# Editing a minibinder against an HTH araC/xylS-type domain-containing protein

Target sequence: MEVLRRPLEARAGWEHPTIKRAKEYLREHYAEEVPLQELADAVNMSPFHLARLFRQMVGLPPHAYQTQLRLASAKTLLAQGYSVGYVAHETGFFDQSHFTQQFRRHFLLTPGSYRKTASCS

Starting binder: SEAEEFKKLAEEDPEEAGDFIADMMGGKGSSVPEEFVSMVLKNPKAMKAFIEAMKDMFNYKSVEKMAKELKKALEAGASDKELNKVFEKFAAAQ

Structure prediction before any mutation:
């Protein structure tokens, strides 16, 4: 007698394979421009359906997810004592002003303030 | 079709529709039907989501300039084609 298994999407901790791949692609390329079409091509899905699925499974659109990846890396670099300008460039933000605005929006303090307190050794 | 699916999305979840259009327009060479762009711009929730998503990807001043031009065009009763020309101008400047 064969025991019926629950659908994969109903298992605790399960993630759709396409979304896992899309997140991995964004993680590997987080500091680069990744157009939605490029992401879709990498996971062999249409841009519209990928955007829908990604938002459904992740709770954020792809561009917002990439911004979170950039900001997480930025916090690490700032804590290591790198300058705000260097961090903005290395993590792929348009410029330092854009980086500062995005960092403040997300963490409610400036990158400079964060760097000053987080770079203790 | 995807076209019919997008129209249904824009009616049911304008914020997601706005995010999608921004994601498509953030890539060079992307083609989005003028009607879909117009649907997003004429819905306040979709427009807000679109502008915030554009600020994730582009310089805030450039996005604010585009947003002002879009608002002005909408107040003047701009056609779908005229609204899309504002986007084409923005995209060419990037």

All structures and outcomes here are computed predictions, not measurements, and real binding may differ.

## Candidate 1: F20→A

F20, in the binder's second helix, rested against target L36, F48 and A51. With alanine there, predicted affinity fell sharply. A20 only grazed A51, and binder E16, D23 and M24 also lost packing. The ring probably filled a hydrophobic patch and helped seat the whole helix. The starting design remained the baseline.

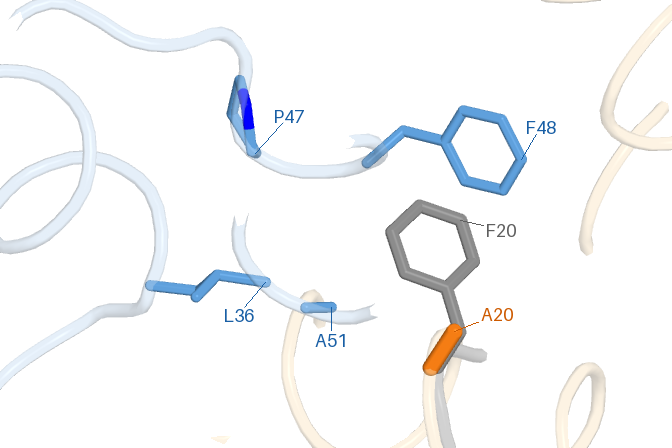
F20→A beside target L36, P47, F48 and A51, with the old side chain gray, the new one orange and target residues blue. Only one of the repeated predictions is pictured each time, with dashes for its possible hydrogen bonds; the discussion ignores those that don't recur across predictions.

## Candidate 2: E5→K

Binder E5, in helix 1, lay against target F48 and hydrogen-bonded to H49. Reversing its charge brought a large fall in predicted affinity. The binder could not be placed reliably, so there were no new contacts to interpret. A positive charge may be unwelcome on a target helix that carries arginines.

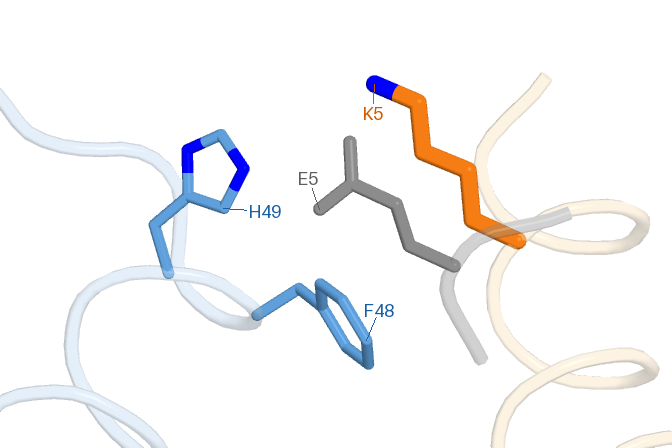
E5→K with target F48 and H49.

## Candidate 3: F20→L

This edit put leucine in place of the binder ring touching target L36, F48 and A51. Predicted affinity dropped far below the baseline. L20 reached only F48, and its helix 2 neighbours lost packing too. Hydrophobicity alone seemed insufficient: both alanine and leucine lack the ring's broad surface.

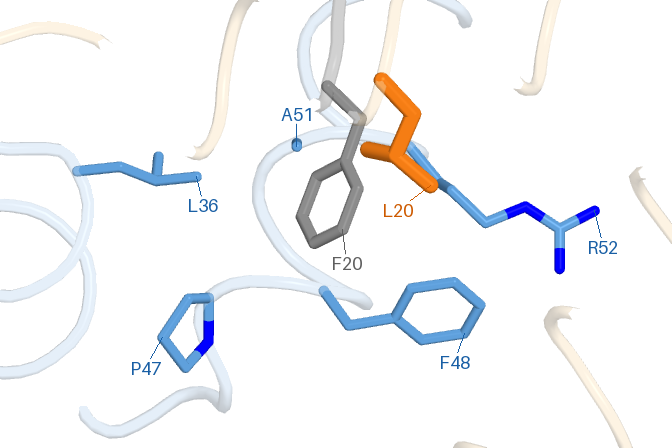
F20→L among target L36, P47, F48, A51 and R52.

## Candidate 4: E16→Q

In helix 2, binder E16 touched target R52 and R55, forming a salt bridge with R52. Glutamine left predicted affinity about the same and was not kept. Q16 retained only R55, and helix 1 lost hydrogen bonds, but binder D19 gained one to target H63. That gain may have helped offset the losses.

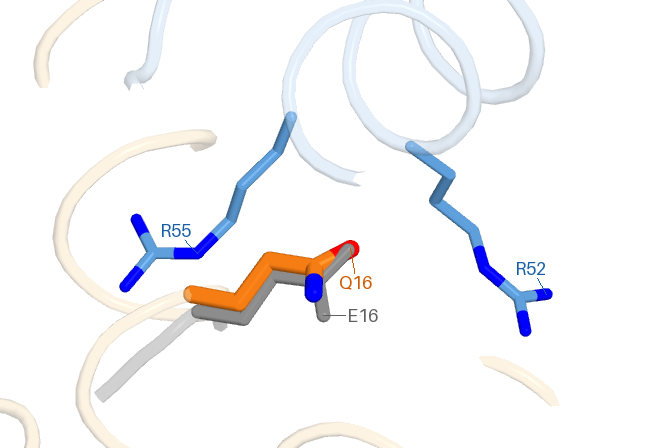
E16→Q with target R52 and R55.

## Candidate 5: E2→L

Near the binder's N-terminus, E2 hydrogen-bonded to target S46 and leaned on F48 and H49. Predicted affinity hardly moved, and the baseline stood. L2 kept just the F48 contact, suggesting that the hydrogen bond contributed little, as is common where water competes for polar groups.

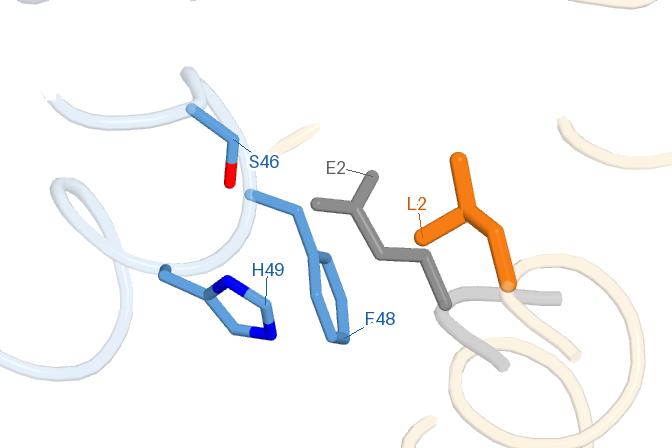
E2→L near target S46, F48 and H49.

## Candidate 6: E5→D

Here the binder glutamate contacting target F48 and H49 was shortened by one carbon. There was no real change in predicted affinity, so E5 stayed. D5 still touched F48 but lost the bond to H49. Set beside the lysine result, this suggested that negative charge mattered more than that hydrogen bond.

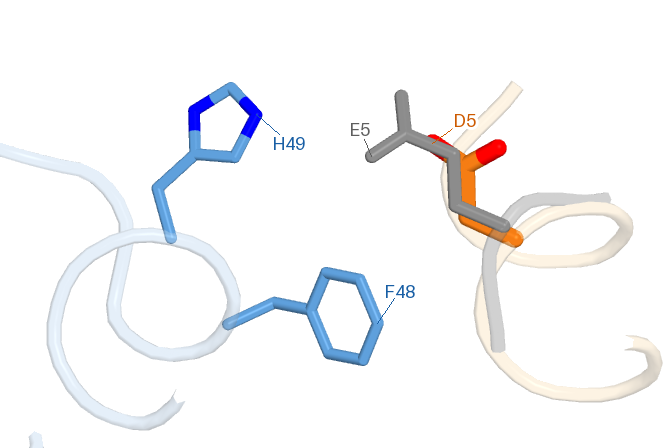
E5→D with target F48 and H49.

## Candidate 7: D23→K

Binder D23, in helix 2, sat against target L36 and H63. Lysine sent predicted affinity steeply down. No dependable binding arrangement emerged, leaving the cause uncertain, though a long, positively charged chain may fit poorly beside that leucine and histidine.

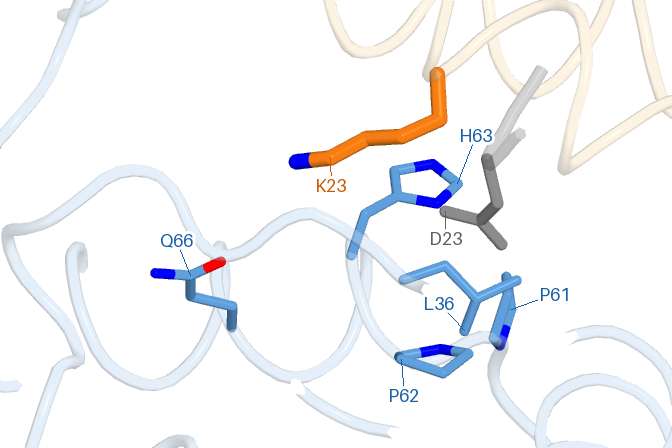
D23→K among target L36, P61, P62, H63 and Q66.

## Candidate 8: K55→D

Binder K55, in helix 4, was linked to target H98 by a backbone hydrogen bond. Predicted affinity fell heavily with aspartate. The binder shifted, D55 found no stable partner, and its neighbours D56 and M57 lost their packing against target H63. New contacts elsewhere apparently did not compensate. Aspartate is a poor helix former, so it may have disturbed the local backbone as well as reversing the charge.

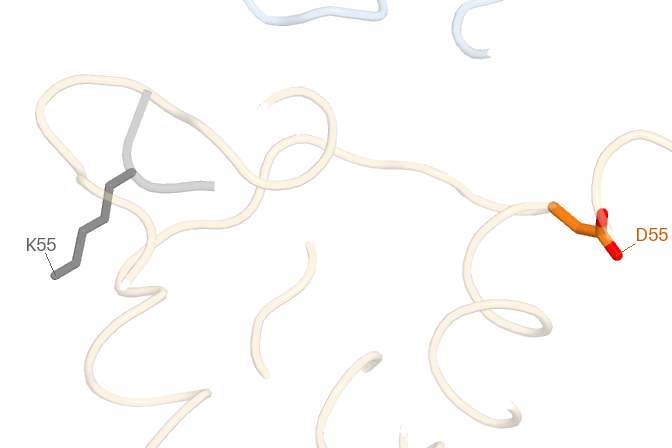
K55→D, with the old binder laid onto the new pose and no target residue close enough to draw.

## Candidate 9: Y60→K

From helix 5, binder Y60 lay against target H98 and Q101. The swap lowered predicted affinity. K60 made no lasting contact, and the backbone bond between binder K55 and target H98 disappeared. A flexible lysine probably could not replace the ring's flat packing surface.

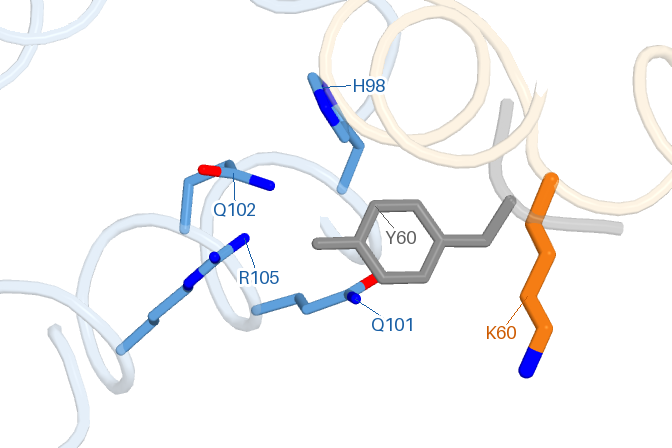
Y60→K near target H98, Q101, Q102 and R105.

## Candidate 10: F6→E

Binder F6, in helix 1, touched target F48. Predicted affinity held roughly level with glutamate, and the edit was not carried forward. E6 still met F48, although binder E16 and D56 lost some contact. Unlike the ring at binder position 20, this one appeared dispensable.

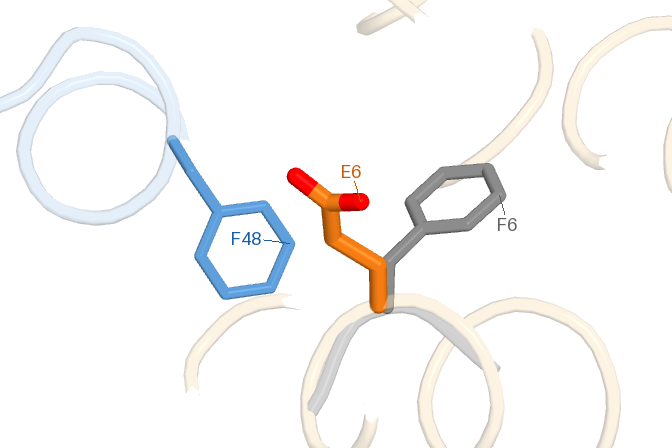
F6→E beside target F48.

## Candidate 11: G27→L

G27, in a binder loop, only brushed target P35. Leucine caused a large drop in predicted affinity. L27 reached target V34, P35, L36, P62 and H63, but the binder moved, and its M24, K55 and D56 lost contacts. The added bulk, or the loss of glycine's flexibility, probably pushed it out of a better position.

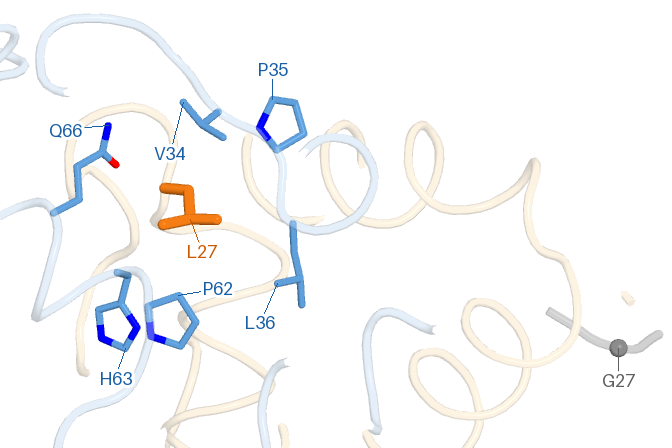
G27→L near target V34, P35, L36, P62 and H63, with the old binder laid onto the new pose.

## Candidate 12: D23→N

The binder aspartate against target L36 and H63 became a neutral amide of similar size. Predicted affinity rose, making this the new baseline. N23 kept both contacts, while binder D19 traded its salt bridge with target R55 for packing and a hydrogen bond at H63. Given the lysine result, the site seemed to prefer no charge, perhaps because a neutral group is easier to bury beside leucine.

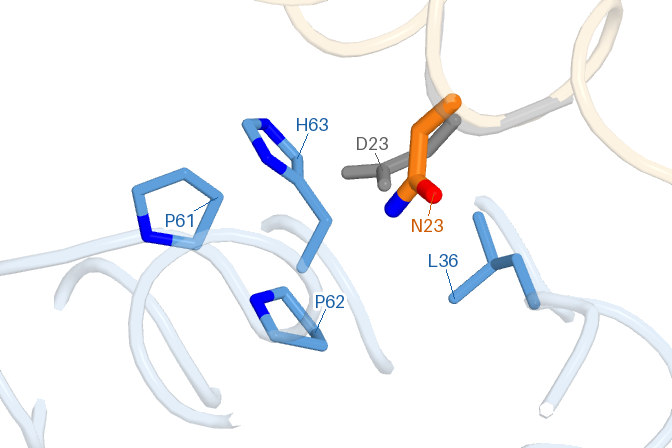
D23→N among target L36, P61, P62 and H63.

## Candidate 13: E5→Y

On the N23 baseline, tyrosine replaced the binder glutamate that touched target F48 and bonded to H49. Predicted affinity plunged. The binder's placement was too uncertain to read contacts from. Since aspartate was tolerated here while lysine and tyrosine were not, the position likely needed an acidic side chain.

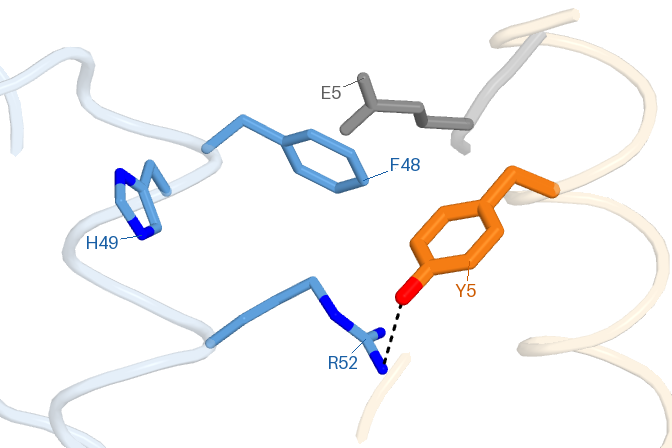
E5→Y with target F48, H49 and R52.

## Candidate 14: E52→Y

Binder E52, in helix 4, formed a salt bridge with target R105. The edit produced a steep fall in predicted affinity. Y52 still lay against R105 and hydrogen-bonded to it, while binder E16 lost packing against target R52. A neutral hydrogen bond was apparently no substitute for the charge pair.

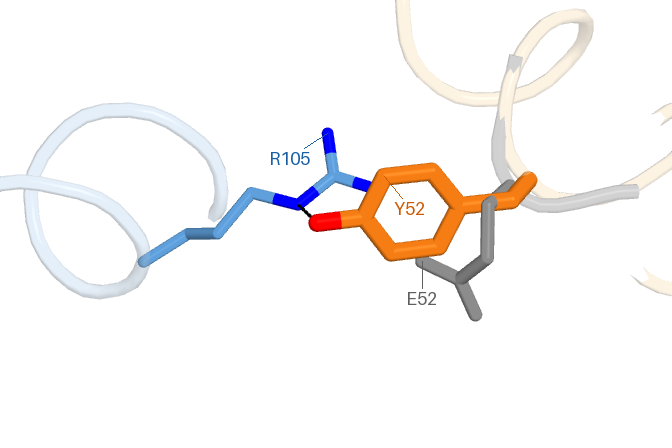
E52→Y beside target R105.

## Candidate 15: E16→Q alongside N23

Binder E16 still touched target R55 and formed a salt bridge with R52 when glutamine was tried on the N23 baseline. This time predicted affinity fell a long way. Q16 touched both arginines without the salt bridge, and binder E2 and L9 lost packing. With binder D19 no longer paired to target R55, E16 supplied helix 2's remaining salt bridge to the target, which may explain why a previously neutral edit became costly.

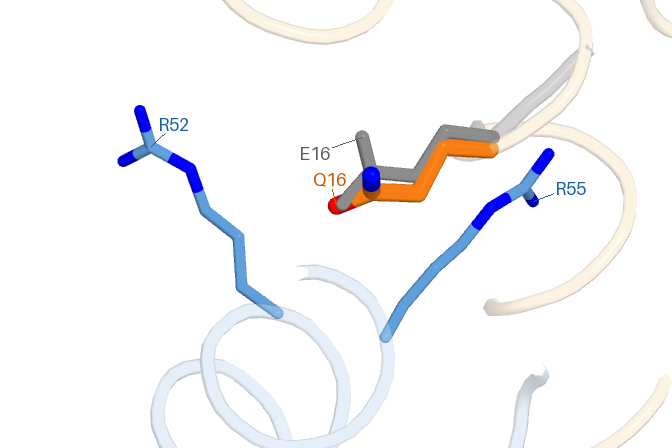
E16→Q with target R52 and R55.

## Candidate 16: N23→Q

Binder N23, resting against target L36 and H63, was lengthened by one carbon. Predicted affinity climbed above the baseline, and the edit was kept. Q23 had the same partners, and binder E2 gained a hydrogen bond to target H49. The longer amide may have fitted more comfortably, though the contacts did not clearly explain the gain.

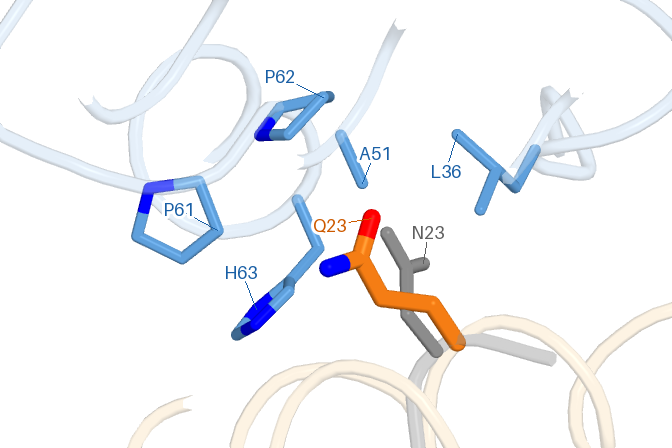
N23→Q among target L36, A51, P61, P62 and H63.

## The final design: D23→Q

The best design overall was candidate 16: SEAEEFKKLAEEDPEEAGDFIAQMMGGKGSSVPEEFVSMVLKNPKAMKAFIEAMKDMFNYKSVEKMAKELKKALEAGASDKELNKVFEKFAAAQ

It differed from the start only at position 23, yet its predicted affinity was far higher and its interface was modelled with confidence.

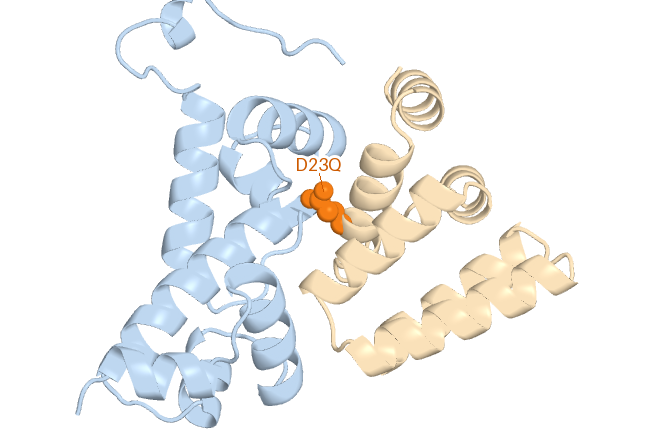
The final complex, with the target pale blue, the binder pale orange and the changed side chain, Q23, as orange spheres.

## What this target wants from a binder

In helix 2, the predictions favored a broad aromatic ring at binder position 20, covering target L36, F48 and A51, and a neutral amide at 23, preferably glutamine, against target L36 and H63. They also preferred tyrosine to lysine at binder position 60, beside target H98 and Q101.

Acidic side chains were favored at binder position 5 near target H49, at 52 opposite target R105, and at 16 opposite target R52, the last once position 23 was neutral. Binder positions 2 and 6 tolerated the edits tried.

The predictions argued against shrinking binder F20, placing lysine at 5 or 23, tyrosine at 5 or 52, or aspartate at 55. They also favored leaving loop position 27 as glycine, since leucine's extra contacts came with a displaced binder.